The binder covers a largely helical face of a carrier domain-containing protein from Thalassobaculum, where exposed hydrophobic side chains lie among charged and polar ones. The binder is a nanobody, and each chain is numbered sequentially, without an antibody numbering scheme. Nothing here has been measured: the structures and all changes in binding are computed predictions.

Target sequence: MSAERFETVCAVVAETLDVDRAEIDADTCSATLPLWDSLAHLMIINAVEKRFDIVLPRRDAYTVRNVGELAGLVDRQLATGA

Starting nanobody: QVQLAETGGGLVQPGGARTLSCAASESISNFVLMGWYRQAPGKPRELVAEIDRKGTTYYGDSLKGRFTISRDNAANTVNLQMNNLAPEDTALYYCNALYLRGGVSPDYWGQGTQVTVSS

At the start, the binder's Glu50 hydrogen-bonds to the backbone of target Arg58 and Arg59, while its Asp52 and Asp107 form salt bridges with those arginines, respectively. CDR1 rests on target Tyr62, and CDR3 reaches target Ser38 and Leu42. Each round makes substitutions in the reference, the best design up to that point, and is compared with it.

Round 1 makes R53Y in CDR2, where the arginine has no steady contact with the target. Computed binding goes up sharply, and this design becomes the reference. Tyr53 packs against target Leu42, and the binder's neighboring Lys54 now hydrogen-bonds to target Asn46, though it also comes near the like charge of target Arg58. An aromatic ring probably covers the exposed leucine better than a flexible, charged side chain can.

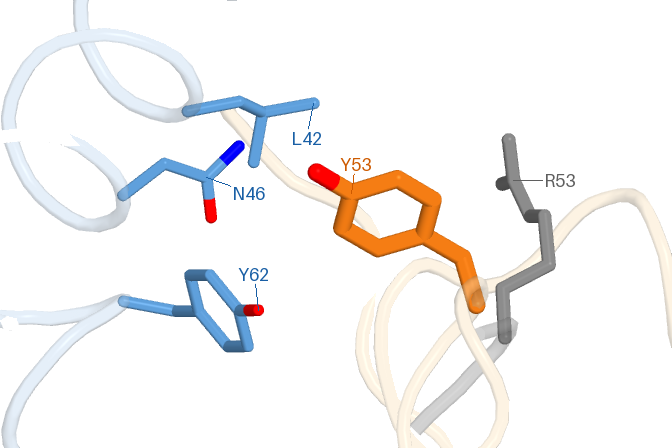
R53Y beside target Leu42, Asn46 and Tyr62, with the old side chain in gray, the new one in orange and target residues in blue. Only one of the repeated predictions is pictured each time, with dashes for its possible hydrogen bonds; the text goes by what most predictions agree on, which may be fewer bonds.

Round 2 tries G103A at a CDR3 glycine that makes no lasting contact. Predicted affinity is essentially unchanged, so the reference stays. The alanine does not engage the target either, and its methyl group seems to add nothing here.

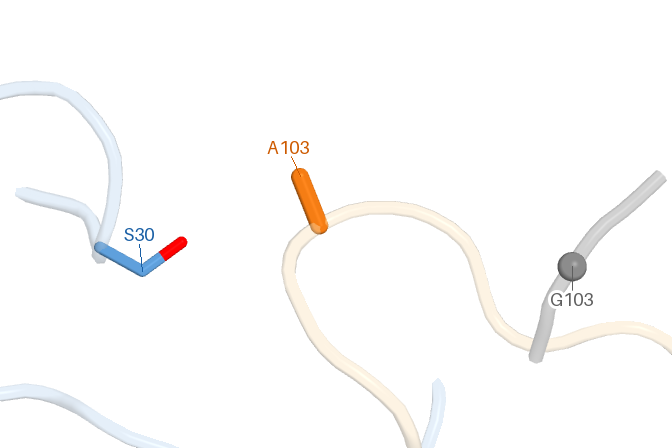
G103A near target Ser30, with the old binder laid onto the new pose.

Round 3 combines V32W, K54Y, Y58F and L100V. Val32 lies on target Tyr62, Lys54 bonds to Asn46, and Leu100 touches Ser38, His41, Leu42 and Tyr62. The binder's Tyr58 covers target Val55 through Arg58 and hydrogen-bonds to Gln77. Predicted affinity is far lower, and no reliable complex emerges. Phenylalanine lacks the hydroxyl for that bond and tryptophan may crowd Tyr62, but the causes cannot be separated.

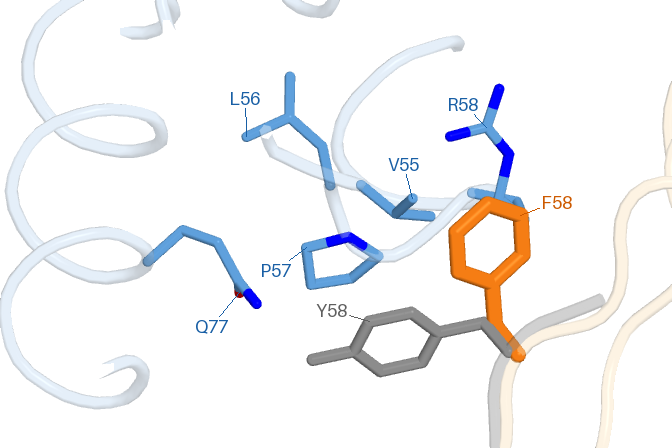
Y58F by target Val55 through Arg58 and Gln77, with the variant laid onto the earlier pose.

In round 4, Y53I and K54S replace the residues contacting target Leu42 and Asn46, while R101I and G102R replace an arginine that grazes Ser38 and a glycine with no steady partner. Computed binding goes down. Ile53 only brushes Leu42, Ser54 holds nothing, Ile101 still grazes Ser38, and Arg102 packs against Ser30. The thinner CDR2 contacts plausibly outweigh that addition.

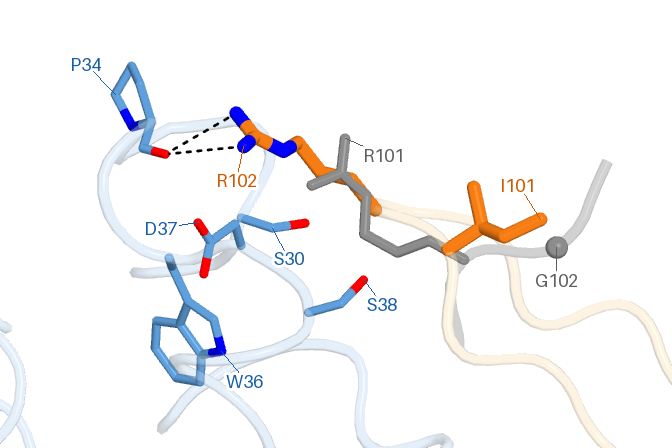
G102R and R101I near target Ser30, Trp36, Asp37 and Ser38, with the old binder laid onto the new pose.

Round 5 brings K54E, Y99Q, R101I and V104I. Lys54 bonds to target Asn46, Arg101 skims Ser38, and Tyr99 and Val104 have no regular target contact. The variant has lower predicted affinity. Glu54 hardly reaches Asn46, while the CDR3 contacts at the substituted positions stay as they were. The lost hydrogen bond may matter, as may changes within the loop.

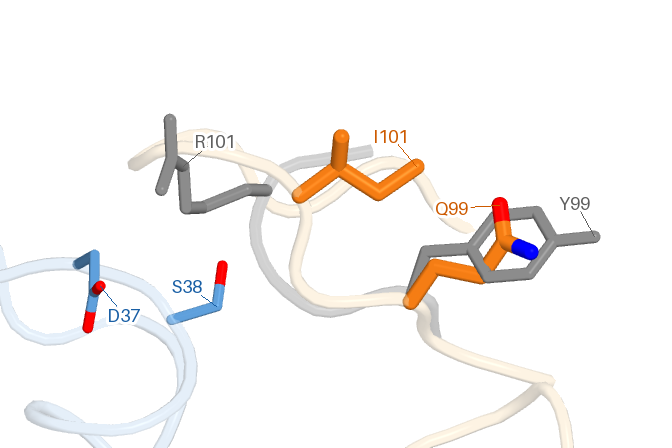
R101I and Y99Q near target Asp37 and Ser38.

Round 6 tests T56K alone, at a CDR2 threonine that packs against target Arg58. Computed binding drops steeply. Lys56 forms a salt bridge with target Glu49 and packs against Val55 and Arg58, but it brings its charge close to Arg58, while the binder's Lys54 is no longer near that arginine. With both lysines in the loop, crowded positive charge may cost more than the bridge returns.

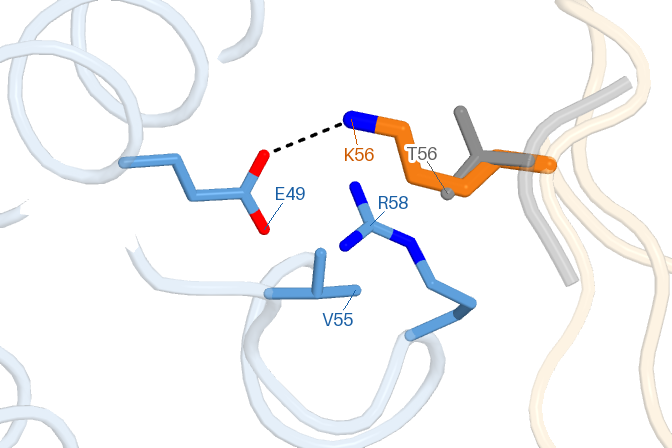
T56K among target Glu49, Val55 and Arg58.

Round 7 joins L33N to K54E, T56K and G103A. Leu33 in CDR1 packs against target Arg58, Arg59 and Tyr62, Lys54 bonds to Asn46, Thr56 leans on Arg58, and Gly103 is free. Predicted affinity is higher, and all four substitutions enter the reference. Asn33 keeps only Tyr62, Glu54 grazes Asn46, Ala103 grazes Ser30, and Lys56 makes the same contacts as in round 6. Elsewhere, the binder's Asp52 and Tyr58 add packing on target Arg58 and Gln77, respectively, and its Asn96 loses a hydrogen bond to Arg59.

K54E and T56K each appeared in a design predicted to bind less well, so context matters. Glu54 may offset the charge of Lys56, although L33N could also be responsible.

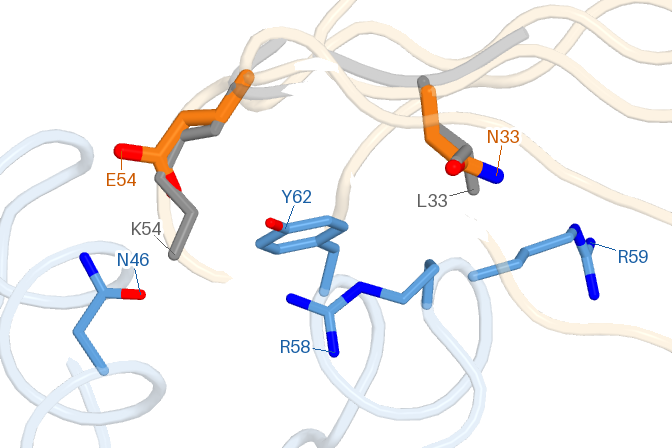
L33N and K54E with target Asn46, Arg58, Arg59 and Tyr62.

Round 8 makes N33L, D52A, Y53L and L98R. Asn33, Asp52 and Tyr53 all touch target Tyr62; Asp52 also pairs with Arg58, Tyr53 covers Leu42, and Leu98 in CDR3 packs against Arg59 and Thr63. Computed binding goes down heavily, leaving no trustworthy pose. Removing an acid from beside one target arginine and placing a positive charge by the other are both likely liabilities.

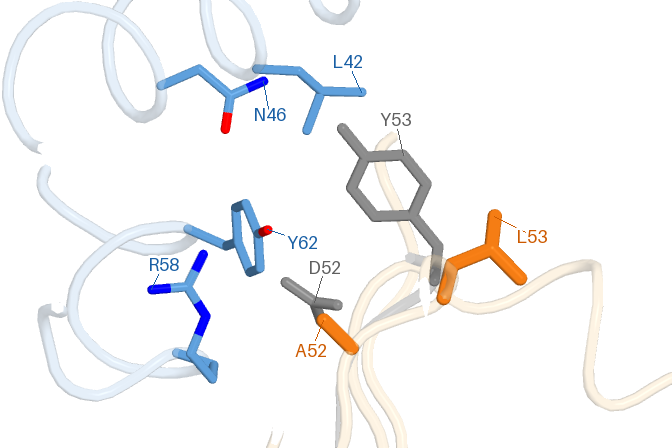
Y53L and D52A by target Leu42, Asn46, Arg58 and Tyr62, with the variant laid onto the earlier pose.

Round 9 introduces V32P, K56Q, R101P and S105G. Val32 rests on target Tyr62, Lys56 bridges to Glu49, and Arg101 and Ser105 lightly touch Ser38 and Tyr62, respectively. The result is a much lower predicted affinity and an uncertain placement. Glutamine cannot form the salt bridge, and the prolines and glycine may reshape the loops.

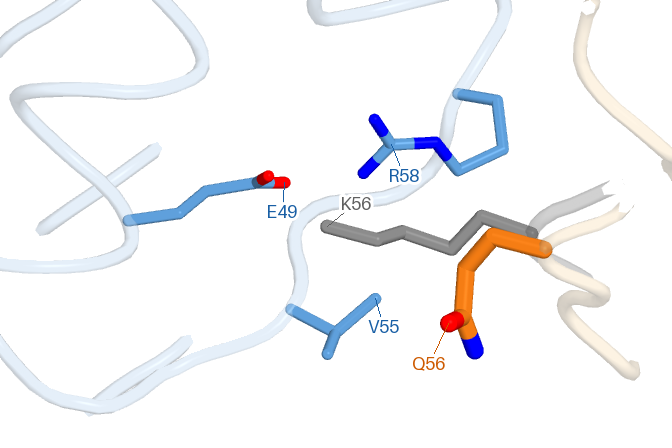
K56Q near target Glu49, Val55 and Arg58, with the variant laid onto the earlier pose.

Round 10 restores three starting residues through N33L, K56T and A103G, and adds R101I. The outgoing residues contact target Tyr62, bridge to Glu49, and graze Ser30 and Ser38, in that order. Computed binding falls a long way. Leu33 regains Arg58 and Arg59, and Ile101 packs against His41, Leu42 and Tyr62. However, Thr56 contacts only Arg58, and the binder's Asp52, Tyr53 and Leu100 lose packing on target Arg58, Tyr62 and Ser38, respectively. The new hydrophobic contacts apparently do not make up for these losses.

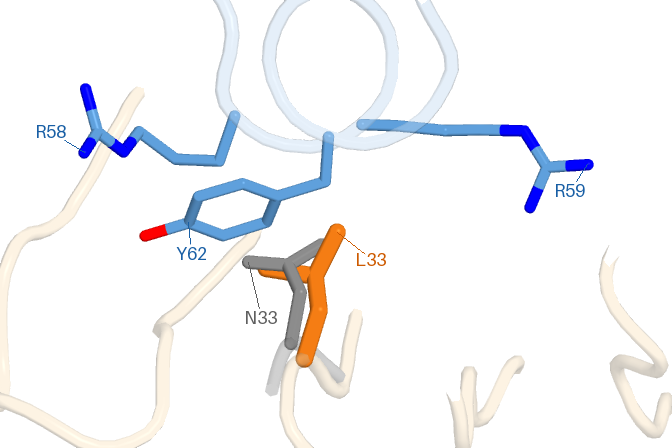
N33L against target Arg58, Arg59 and Tyr62.

In round 11 the substitutions are Y53W, E54I, T57N and L98E. Tyr53 covers target Leu42 and Tyr62, Glu54 and Thr57 skim Asn46 and Val55, and Leu98 lies on Arg59 and Thr63. Predicted affinity is much lower, with no dependable pose. Tryptophan may be too bulky, and glutamate, despite the nearby arginine, may be a poor substitute for leucine's packing.

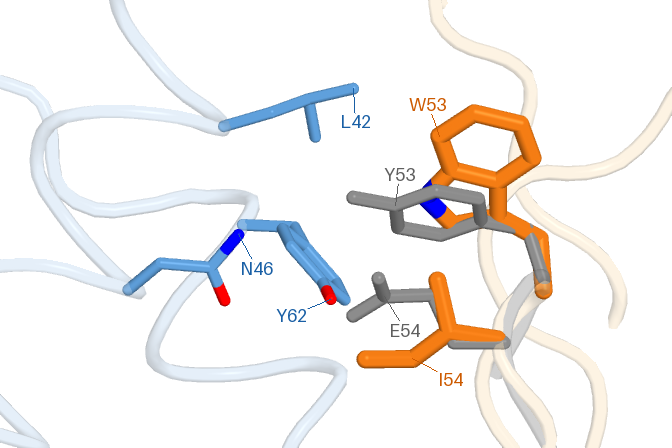
Y53W and E54I by target Leu42, Asn46 and Tyr62, with the variant laid onto the earlier pose.

Round 12 applies V32P, D52W, K56R and D107T. Val32 touches target Tyr62, while Asp52, Lys56 and Asp107 form salt bridges with Arg58, Glu49 and Arg59, respectively. Computed binding goes down greatly, and the complex cannot be placed with confidence. A likely contributor is that both target arginines lose their aspartate partners.

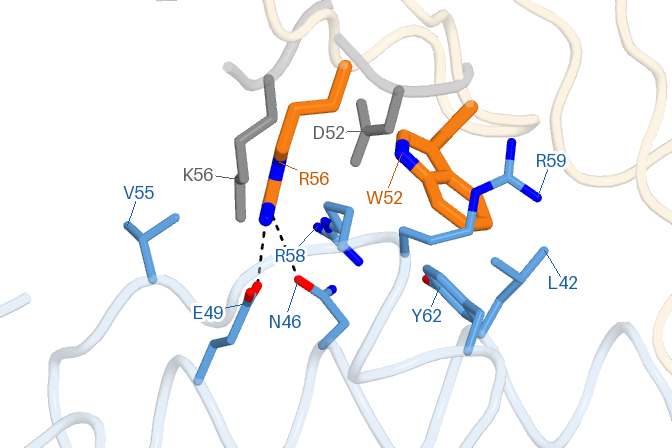
K56R and D52W with target Glu49, Arg58, Tyr62 and neighboring residues.

Round 13 makes Y53R, K56T, T57A and A103G. Tyr53 sits on target Leu42 and Tyr62, Lys56 pairs with Glu49, and Thr57 and Ala103 make glancing contact with Val55 and Ser30. Predicted affinity ends up far lower, and no convincing pose is found. Undoing the substitution from round 1 probably accounts for part of this.

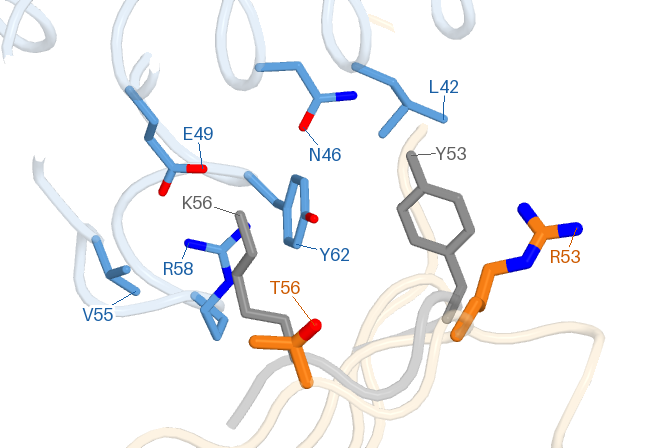
K56T and Y53R near target Leu42, Glu49, Arg58 and Tyr62, with the variant laid onto the earlier pose.

Round 14 stays within CDR3, with R101I, G102D, S105A and P106Y. Arg101 grazes target Ser38, the Gly102 backbone hydrogen-bonds to that serine, Ser105 skims Tyr62, and Pro106 has no steady contact. Computed binding goes up, making this the new reference. Ile101 and Asp102 keep their predecessors' contacts, Tyr106 remains free, and Ala105 packs against Thr63. The unchanged Ala103 now packs against target Trp36 and Asp37 and makes a backbone hydrogen bond to Ser38. The loop seems better seated, though no single substitution can take the credit.

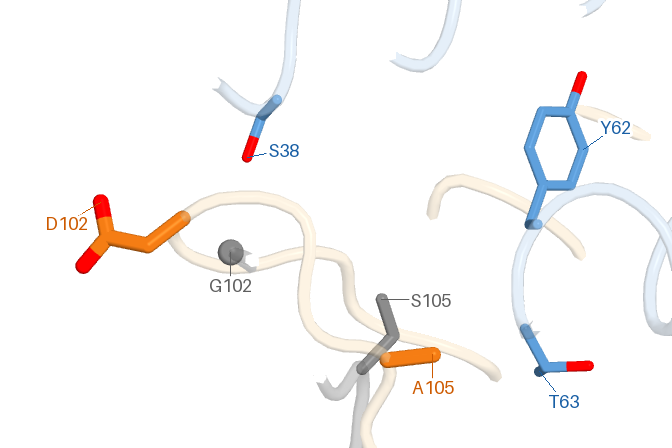
G102D and S105A with target Ser38, Tyr62 and Thr63.

Round 15 tries N33R, Y53K, L100Y and D102I. Asn33 touches target Tyr62, Leu100 touches Leu42, Tyr53 touches both, and the Asp102 backbone bonds to Ser38. A large fall in predicted affinity follows, without a reliable pose. The added positive charges probably suit neither the hydrophobic patch nor the nearby target arginines.

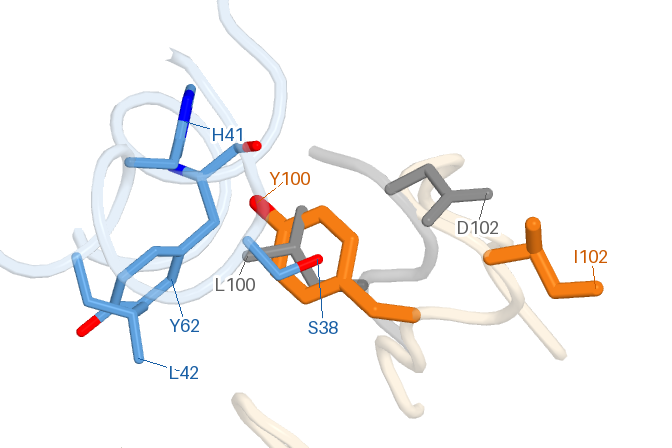
D102I and L100Y by target Ser38, His41, Leu42 and Tyr62, with the variant laid onto the earlier pose.

Round 16 isolates Y58T. The binder's Tyr58 spreads over target Val55, Leu56, Pro57, Arg58 and Gln77, and hydrogen-bonds to the glutamine. Predicted affinity is lower. Thr58 retains only Arg58, suggesting that it is too short to cover this stretch or reach Gln77.

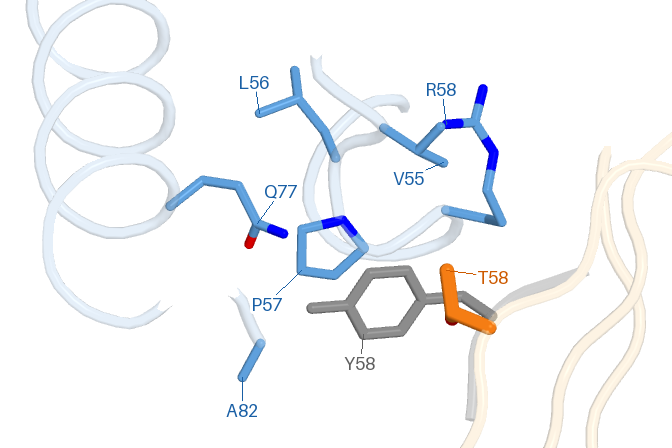
Y58T beside target Val55 through Arg58, Gln77 and Ala82.

Round 17 combines K56T, D102R, A103G and A105S. Lys56 bridges to target Glu49, the Asp102 and Ala103 backbones bond to Ser38, Ala103 also packs against Trp36 and Asp37, and Ala105 meets Thr63. Computed binding goes down. The Ser38 bonds and the Thr63 contact survive, and the binder's Leu100 adds a backbone bond to Ser38. The likelier costs are the missing Glu49 bridge and the packing lost with the methyl group of Ala103.

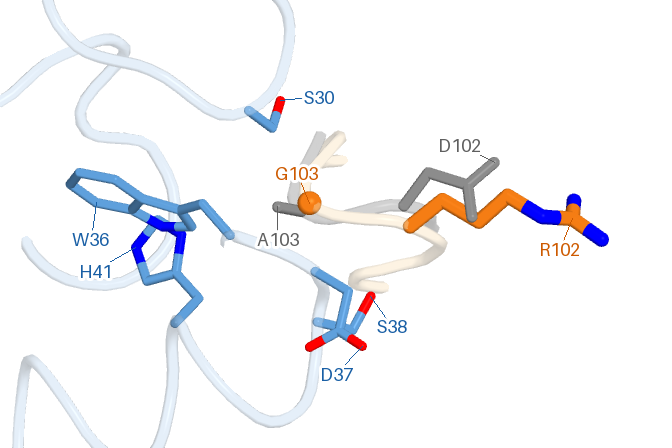
A103G and D102R near target Ser30, Trp36, Asp37, Ser38 and His41.

Round 18 makes N33L, Y53R, K56T and Y106P. Asn33 contacts target Tyr62, Tyr53 covers Leu42 and Tyr62, Lys56 pairs with Glu49, and Tyr106 is free. Predicted affinity is far lower, and the pose shifts. Leu33 packs against Arg58 and Arg59, Thr56 keeps only Arg58, and Arg53 and Pro106 hold nothing. The binder's Ile101 settles on target His41, Leu42 and Tyr62, while its Val32, Tyr37 and Asp52 lose packing. As in round 10, that isoleucine contact seems unable to compensate for a weakened CDR2.

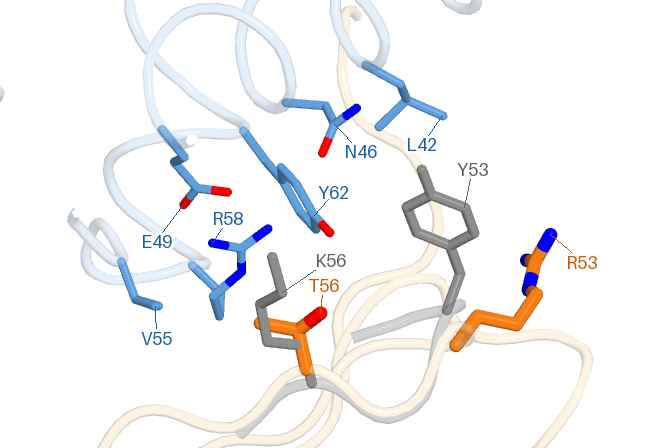
K56T and Y53R with target Leu42, Asn46, Glu49, Val55, Arg58 and Tyr62.

The best design overall comes from round 14. It carries L33N, R53Y, K54E, T56K, R101I, G102D, G103A, S105A and P106Y, has a confidently modelled interface, and is predicted to bind far better than the start.

Final nanobody: QVQLAETGGGLVQPGGARTLSCAASESISNFVNMGWYRQAPGKPRELVAEIDYEGKTYYGDSLKGRFTISRDNAANTVNLQMNNLAPEDTALYYCNALYLIDAVAYDYWGQGTQVTVSS

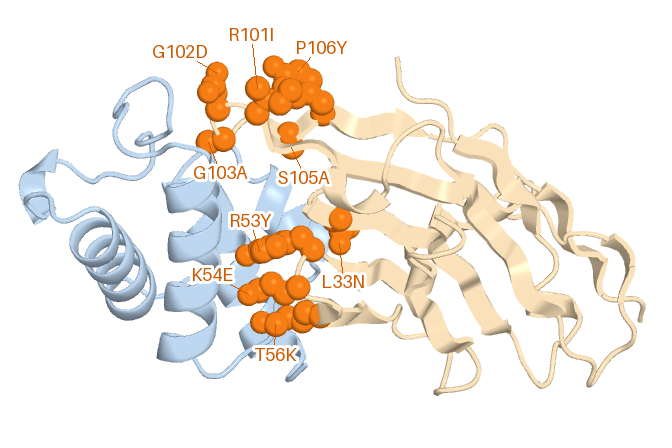
The final complex, with the target in pale blue, the binder in pale orange and side chains that differ from the start as orange spheres.

The predictions favor a binder that covers this target's hydrophobic patches and gives its arginines polar partners. The clearest evidence, from single substitutions, supports tyrosine at binder position 53, over target Leu42 and Tyr62, and at position 58, along target Val55 through Arg58 and reaching Gln77. The binder's Glu50, Asp52 and Asp107 engage target Arg58 and Arg59, while Val32, Asn33, Leu98 and Leu100 supply the surrounding packing, although none of these was tested alone. Lysine at position 56 reaches target Glu49, but is favored only in designs that also carry Asn33, Glu54 and Ala103. In the final CDR3, the preferred arrangement has backbone hydrogen bonds to target Ser38 and small alanines at positions 103 and 105, against target Trp36, Asp37 and Thr63.

The same predictions argue against a positive residue at position 53, a short side chain at position 58, and lysines at both 54 and 56. More tentatively, since they were tried only in groups, they also disfavor removing the aspartates that face the arginines and putting proline or tryptophan at position 32.